Shaping a Minibinder for an Impact N-terminal Domain Protein

The target is an Impact N-terminal domain-containing protein from Bacteroidota, or possibly one domain of it. The binder is an 82-residue minibinder.

Target sequence: MDDSYKTVSGPSEGYINEKKSKFLSFLFPVKSADEAMGILEEYRKKYYNARHVCWAYMLGWERKEFRYNDDGEPSGTAGKPILGQINSFELTDVLILVVRYFGGTLLGTGGLIKAYREAAADAIANAEIITRTVDDIIVIDFEYIHLNDVMRVLKQFEEVEWTQDFKESCRMKLRVRKSLSTQLFEMLSSIYGVVLNENK

Starting binder: MSEIEKMQEIVQKMIKFAMEELEFLAYKIEELKKSPNANSPEVKEMIKILEGMDEVLDEMMKILLKLLRKLLKLQEKEEKKQ

Folding the sequences together gives this model.
Amino acid sequence: MDDSYKTVSGPSEGYINEKKSKFLSFLFPVKSADEAMGILEEYRKKYYNARHVCWAYMLGWERKEFRYNDDGEPSGTAGKPILGQINSFELTDVLILVVRYFGGTLLGTGGLIKAYREAAADAIANAEIITRTVDDIIVIDFEYIHLNDVMRVLKQFEEVEWTQDFKESCRMKLRVRKSLSTQLFEMLSSIYGVVLNENK
Amino acid sequence: MSEIEKMQEIVQKMIKFAMEELEFLAYKIEELKKSPNANSPEVKEMIKILEGMDEVLDEMMKILLKLLRKLLKLQEKEEKKQ
């Protein structure tokens, strides 16, 4: 199981001039469709007199949630090429939007596809691509007498992070990358007196 | 609003303005090229001047985008310190 995915560390921009038509692209890290649509609304207001504001986003480590939009360009000429570049660089948790101003010369369908692809690619080329891990959360509850055994298991994992709530008994919330979570769960479950839940 | 945020806002307004002016120039150039007197020396000289202005604005766009990128990086650093 691959428990990593690629995204960007911050926003970036691109610019393509194709037969005097101007394509200004923006790439943003986003974590939800609501966040992506909020940014789009902001940029539509900012560029209210632009001929088109076309866009695509991809969300989630499995890269299964995506949408795109041609914003009045011929079907398939803008949003799909933009999404194609997101896919080509295997990015997720990103929104790319492209603002187009008409330049007096028609580009035709092939020209539009090329221009939107290149505008998206230019924004990506100016971005800092980073890799992140997919983490699982495991919540455990146990009595203080078992703390040493729990800590002995946790020390065997290099990248486990936790928070703790120690009162009459112990509760720990463990963060571990998904590729290791089954092993960690099994080792903790072997400790007498430890109650486990995977956070869904 | 921080000074970095103020500069970002100014730069984004300049980018929008430059995009609008580039579109205006593109329309005017095409309009002149299609006019009945497009072949007159006066109209040809006007087209040449407008095409020069288009090139200058296009280079200004590239500079503004470089500046915006640097301002965004500086803001990222400031937010990490806070």

The site spans target strands carrying Tyr15, Lys22, Leu24 and Tyr101, a helix carrying Lys46, and neighbouring loops. Two binder helices lie across it. All structures and binding changes here come from a prediction model and its interface score, with nothing measured at the bench. Each mutant is made from, and compared with, the best design so far, called the parent sequence. Swaps always refer to the binder.

Problem. On the binder's first helix, Met19 rests against target Lys22, Leu24 and Tyr101, while Glu23 touches target Tyr101 and hydrogen-bonds to the backbone of Phe102. What does Met19Leu/Glu23Val do?

Solution. The mutant is inferior by the score, and the model cannot place it reliably. Valine's side chain cannot make that hydrogen bond, a plausible cost, although this pair does not separate the swaps.

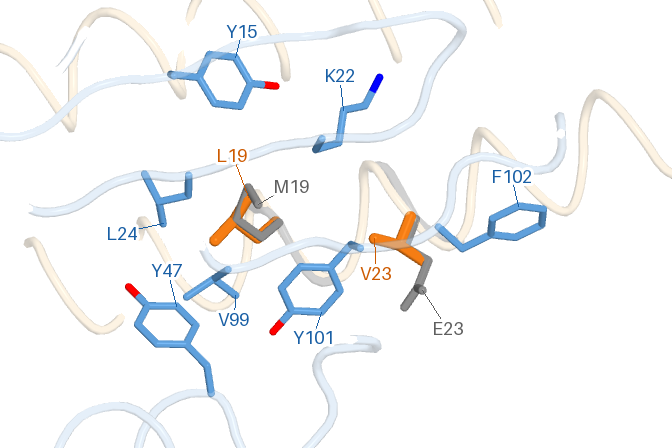
Met19Leu/Glu23Val laid onto the parent's pose near target Lys22, Tyr101 and Phe102, with old side chains gray, new ones orange and target residues blue. Here and below, any dashes link polar atoms that lie close in one sampled model; the text follows the consensus of the predictions, so the two can differ.

Problem. Glu51, on the binder's second helix, has no steady target contact. What follows from shortening it with Glu51Asp?

Solution. The score is essentially unchanged, so the parent sequence stays. Asp51 forms a salt bridge with target Lys20, but exposed charge pairs compete with water and may yield little.

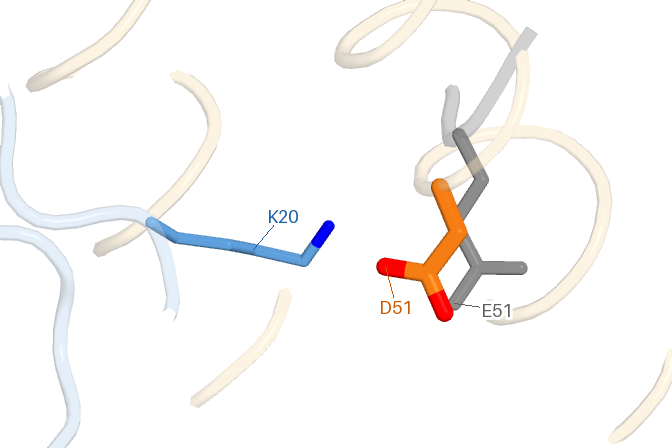
Glu51Asp beside target Lys20.

Problem. Return to binder Met19, lying against target Lys22, Leu24 and Tyr101. How does Met19Phe fare?

Solution. A weaker binder is expected, with no dependable pose. A rigid ring probably fits poorly into the space that flexible methionine occupies.

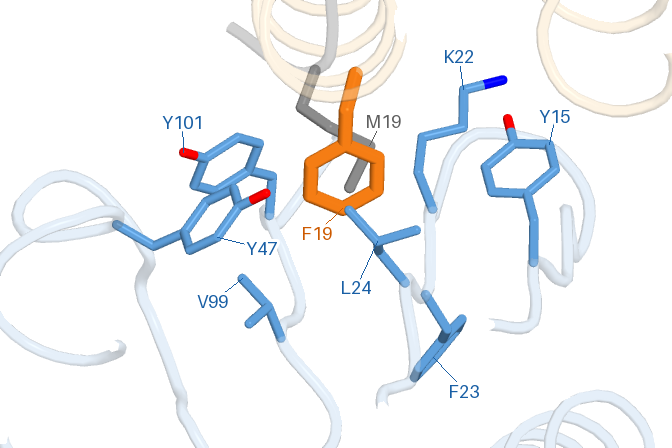
Met19Phe among target Tyr15, Lys22, Leu24 and Tyr101.

Problem. On the first helix, Glu23 meets target Tyr101 and the Phe102 backbone, and Ala26 sits against target Gly103. What about Glu23Phe/Ala26His?

Solution. This mutant is far inferior by the score, and its placement is uncertain. Phenylalanine gives up a hydrogen bond, and histidine may crowd the close approach to the target loop. Either could be responsible.

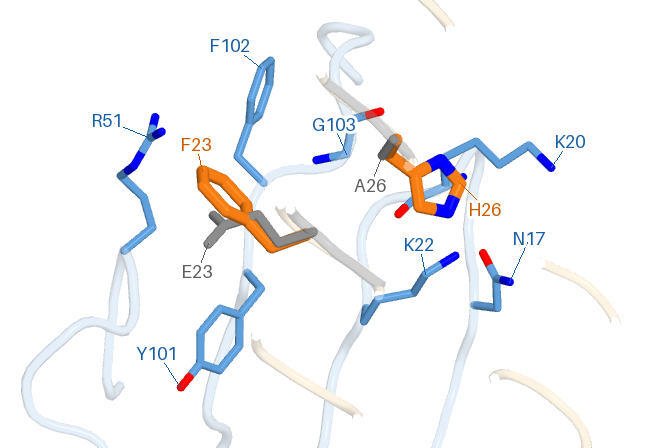
Glu23Phe/Ala26His laid onto the parent's pose near target Tyr101, Phe102 and Gly103.

Problem. On the same helix, Gln12 hydrogen-bonds to target Lys46, while Tyr27 hydrogen-bonds to target Arg51 and leans on Phe102. Where does Gln12Trp/Tyr27Ala land?

Solution. It is expected to be a much weaker binder, and no trustworthy complex emerges. Alanine removes both ring and hydroxyl, while tryptophan may be too bulky. The blame cannot be divided.

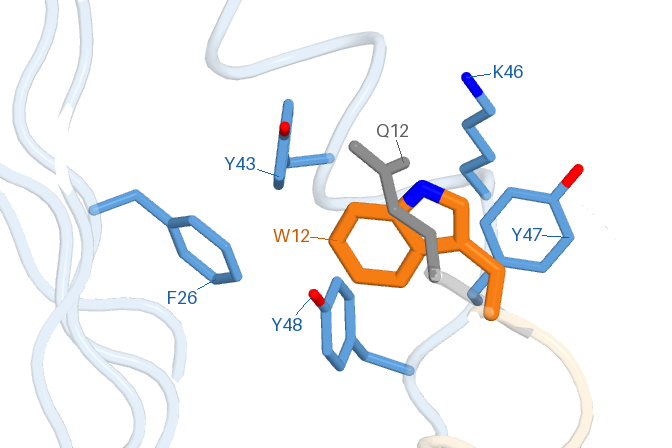
Gln12Trp near target Tyr43, Lys46 and Tyr47.

Problem. Asp58 and Met61, on the second helix, both touch target Tyr15, and Asp58 hydrogen-bonds to target Tyr15 and Asn17. What comes of Asp58Gln/Met61Tyr?

Solution. By the score it is far inferior, with no settled pose to inspect. Losing a short acid near target lysines could hurt, as could forcing a large ring against target Tyr15.

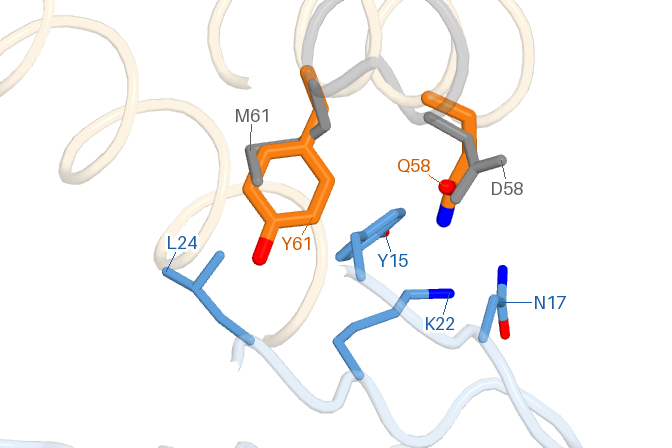
Asp58Gln/Met61Tyr laid onto the parent's pose near target Tyr15, Asn17 and Lys22.

Problem. Ile15, on the first helix, only grazes target Leu24 and Tyr47. What is the effect of Ile15Phe?

Solution. The mutant is expected to bind more weakly, and its position is unresolved. Light contact need not mean spare room, and the ring may simply not fit.

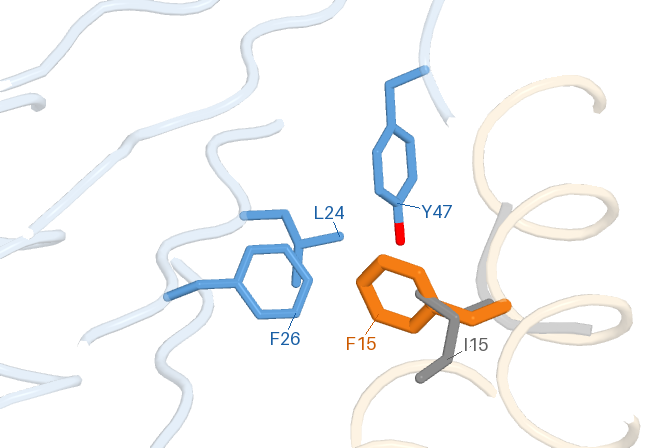
Ile15Phe laid onto the parent's pose near target Leu24, Phe26 and Tyr47.

Problem. On the second helix, Leu65 nestles against target Glu13, Tyr15 and Leu24, and Lys73 forms a salt bridge with target Glu128. How does Leu65Tyr/Lys73Arg compare?

Solution. It is far inferior by the score and cannot be placed with confidence, so the starting design remains the parent sequence. Arginine preserves the charge, making tyrosine's bulk the likelier suspect, but neither swap is tested alone.

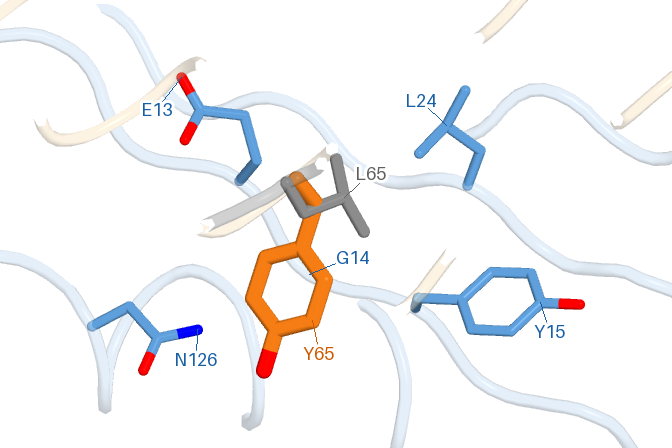
Leu65Tyr laid onto the parent's pose near target Glu13, Tyr15 and Leu24.

Problem. Leu72, toward the end of the second helix, touches target Pro11. What happens with Leu72Phe?

Solution. The mutant is superior by the score and becomes the parent sequence. Phe72 keeps the proline contact, and elsewhere binder Gln12 gains a hydrogen bond to target Tyr43 and packing against Tyr43 and Lys46. Aromatic faces pair well with proline rings, which may help seat the whole binder.

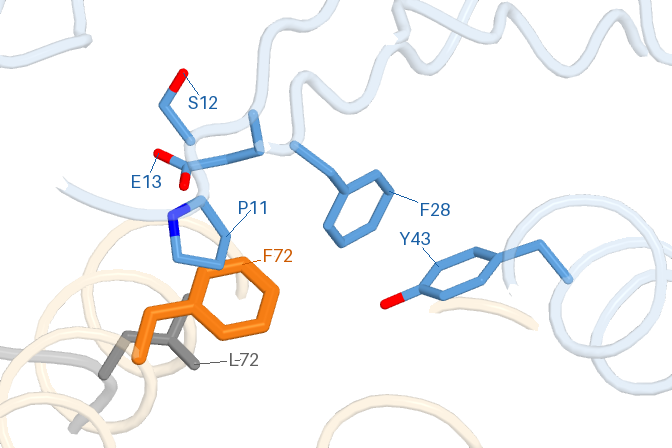
Leu72Phe near target Pro11, Ser12 and Glu13.

Problem. Binder Met19 now contacts target Tyr15, Lys22, Leu24 and Tyr101, and Leu68, on the second helix, rests on target Phe26. What does Met19Glu/Leu68Asn bring?

Solution. It is expected to be a weaker binder and is set aside. The pose changes: Glu19 forms a salt bridge with target Arg51, touches Tyr101 and Phe102, and hydrogen-bonds to the latter's backbone, while Asn68 merely brushes target Lys46 and Tyr47. The new polar contacts apparently fail to repay the lost hydrophobic packing.

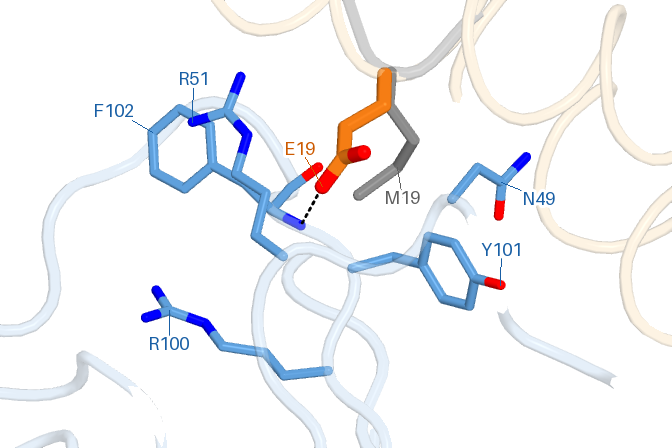
Met19Glu near target Arg51, Tyr101 and Phe102, with the old binder laid onto the new pose.

Problem. Lys16, on the first helix, lies along target Lys46, Tyr47 and Tyr48, while binder Glu51 has no steady partner. What do we get from Lys16Arg/Glu51Asp?

Solution. A stronger binder is expected, and both swaps enter the parent sequence. Arg16 retains the tyrosine packing and hydrogen-bonds to target Tyr48 and the Lys46 backbone, while Asp51 again pairs with target Lys20. Since Glu51Asp alone is neutral in the starting design, arginine's broad hydrogen-bonding head is the likelier contributor, though the swaps may cooperate.

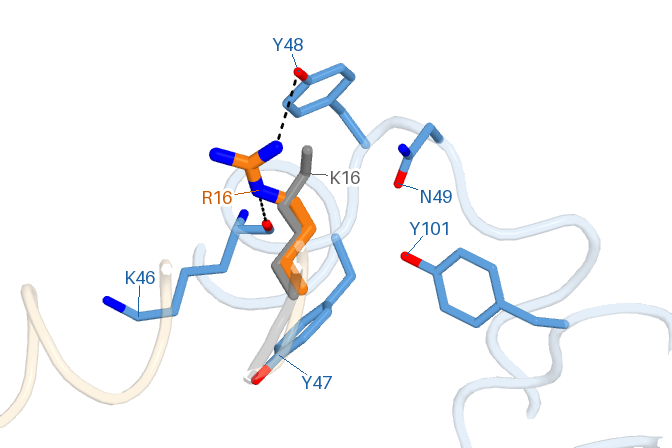
Lys16Arg near target Lys46, Tyr47 and Tyr48.

Problem. Asp54, on the second helix, forms salt bridges with target Lys20 and Lys22. What does Asp54Phe change?

Solution. The mutant is about level by the score and is not kept. Phe54 lies against both lysines, binder Ala26 gains contact with target Lys20, and binder Asp58 loses its hydrogen bond to target Asn17. Packing along the lysines' hydrocarbon stems may offset the lost charge pairing.

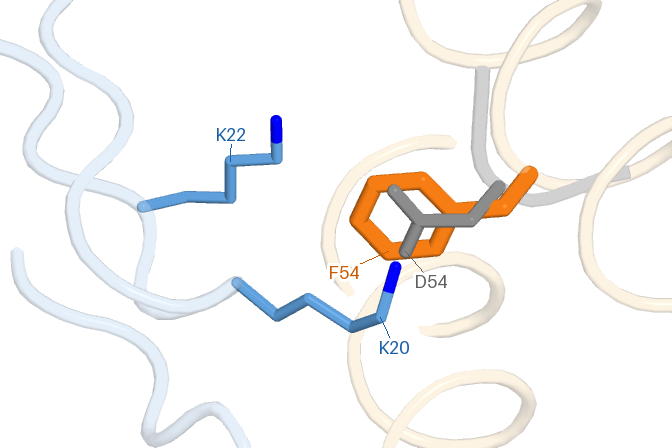
Asp54Phe beside target Lys20 and Lys22.

Problem. Binder Met19 touches target Tyr15, Lys22 and Tyr101, and binder Met61 meets that same Tyr15 from the other helix. How does Met19Leu/Met61Val turn out?

Solution. Superior by the score, it becomes the parent sequence. Both new side chains keep those partners, and binder Lys62 now reaches target Tyr15, although hydrogen bonds from binder Asp58 to target Asn17 and binder Arg69 to target Asn126 disappear. Compact, branched side chains may fit with less loss of flexibility. Neither swap earns sole credit, but the result casts suspicion on Glu23Val in the earlier Met19Leu pair.

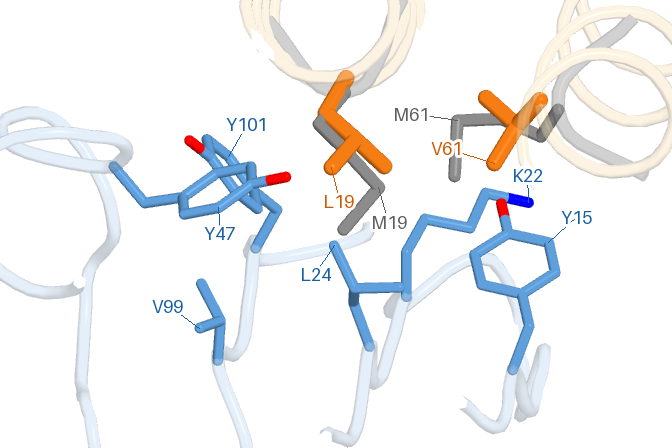
Met19Leu/Met61Val near target Tyr15, Lys22 and Tyr101.

Problem. Glu9, on the first helix, just reaches target Lys46, and binder Asp54 still pairs with target Lys20 and Lys22. What about Glu9Asp/Asp54Phe?

Solution. Predicted binding is much the same, and the parent sequence stands. Asp9 makes a salt bridge with target Lys46, Phe54 rests on target Lys20 and Lys22, and binder Ala26 also meets Lys20. These contacts bring no evident net gain.

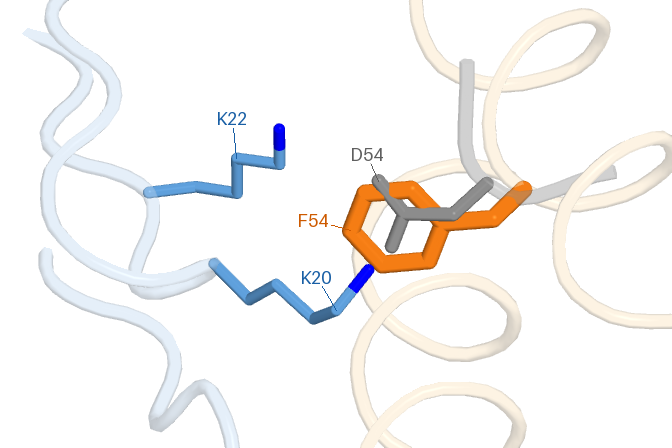
Asp54Phe, from the paired mutant, with target Lys20 and Lys22.

Problem. With Leu19 and Val61 in the binder, Asp54 has the same salt bridges to target Lys20 and Lys22. What does Asp54Phe do alone here?

Solution. It roughly ties by the score and is not carried forward. The ring again contacts both lysines, while binder Asp58 loses its packing against target Tyr15. This suggests that Glu9Asp contributes little to the preceding pair.

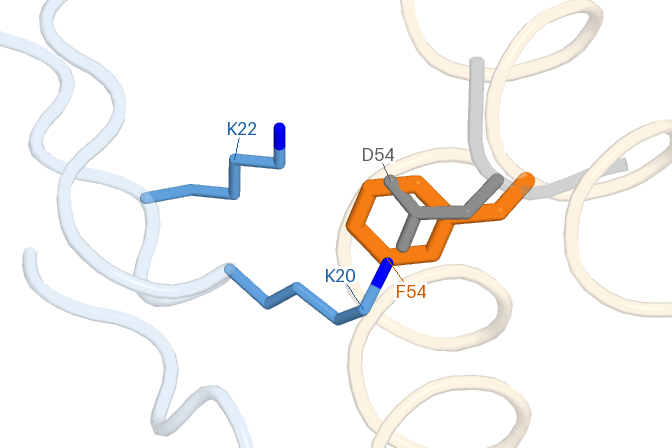
Asp54Phe alone, next to target Lys20 and Lys22.

Problem. On the first helix, Gln12 now touches target Tyr43, Lys46 and Tyr47, hydrogen-bonding to both tyrosines, while Ala18 makes no lasting target contact. What results from Gln12Leu/Ala18Leu?

Solution. A comparable binder is expected, so the parent sequence is retained. Leu12 contacts target Phe26, Tyr43, Lys46 and Tyr47, and its backbone hydrogen-bonds to Tyr47. Leu18 finds no steady partner. Binder Leu19 gains target Leu24 and binder Arg69 regains its bond to target Asn126, but binder Phe72 loses contact with target Phe26, and binder Glu9 nears the like charge of target Glu42. Gains and losses plausibly cancel.

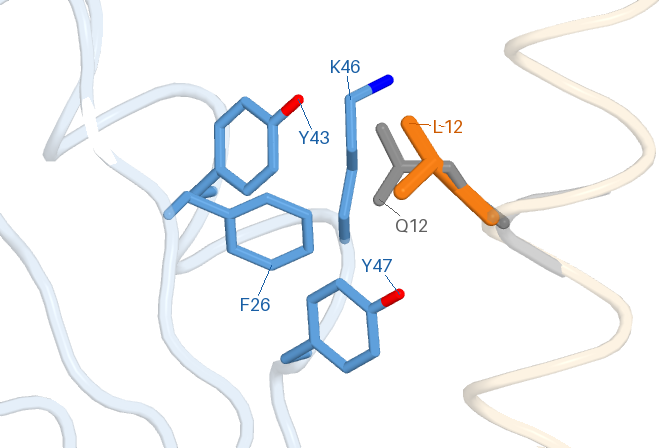
Gln12Leu among target Phe26, Tyr43, Lys46 and Tyr47.

The best design overall carries Lys16Arg/Met19Leu/Glu51Asp/Met61Val/Leu72Phe. It is far superior to the start by the score, and its predicted interface is confident.

Final binder: MSEIEKMQEIVQKMIRFALEELEFLAYKIEELKKSPNANSPEVKEMIKILDGMDEVLDEMVKILLKLLRKLFKLQEKEEKKQ

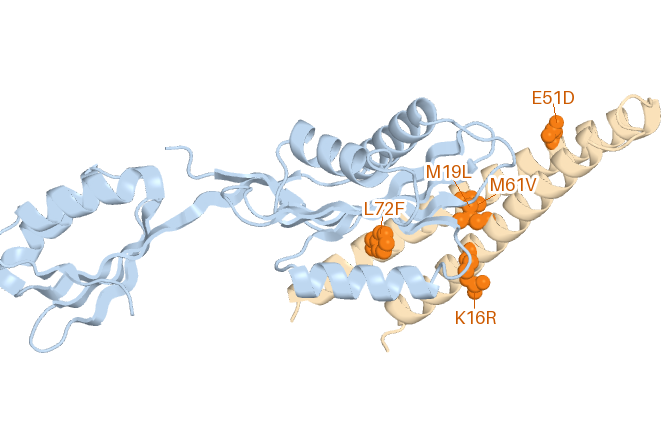
The whole final complex, with the target pale blue, the binder pale orange and side chains that differ from the start as orange spheres.

What, then, does this target want? The predictions favor a centre of compact hydrophobic side chains, with binder Leu19, Val61, Leu65 and Leu68 covering the strand surface around target Tyr15, Leu24, Phe26 and Tyr101. Beside it, they favor an aromatic ring at binder position 72 against target Pro11, and probably arginine at 16 along target Lys46 to Tyr48.

They also favor keeping binder Glu23, a small Ala26 and Tyr27 along the target's Phe102 loop, and binder Asp58 at target Tyr15, although that evidence comes from paired swaps. There is more freedom at binder position 54, which accepts aspartate or phenylalanine, at 12, which accepts glutamine or leucine, and at 9 and 51, where extra salt bridges show little benefit by themselves.

The predictions disfavor phenylalanine at binder positions 15 and 19. With less certainty about the individual swaps, they also argue against large rings at 12, 23, 26, 61 and 65, and against polar replacements for the hydrophobic residues at 19 and 68.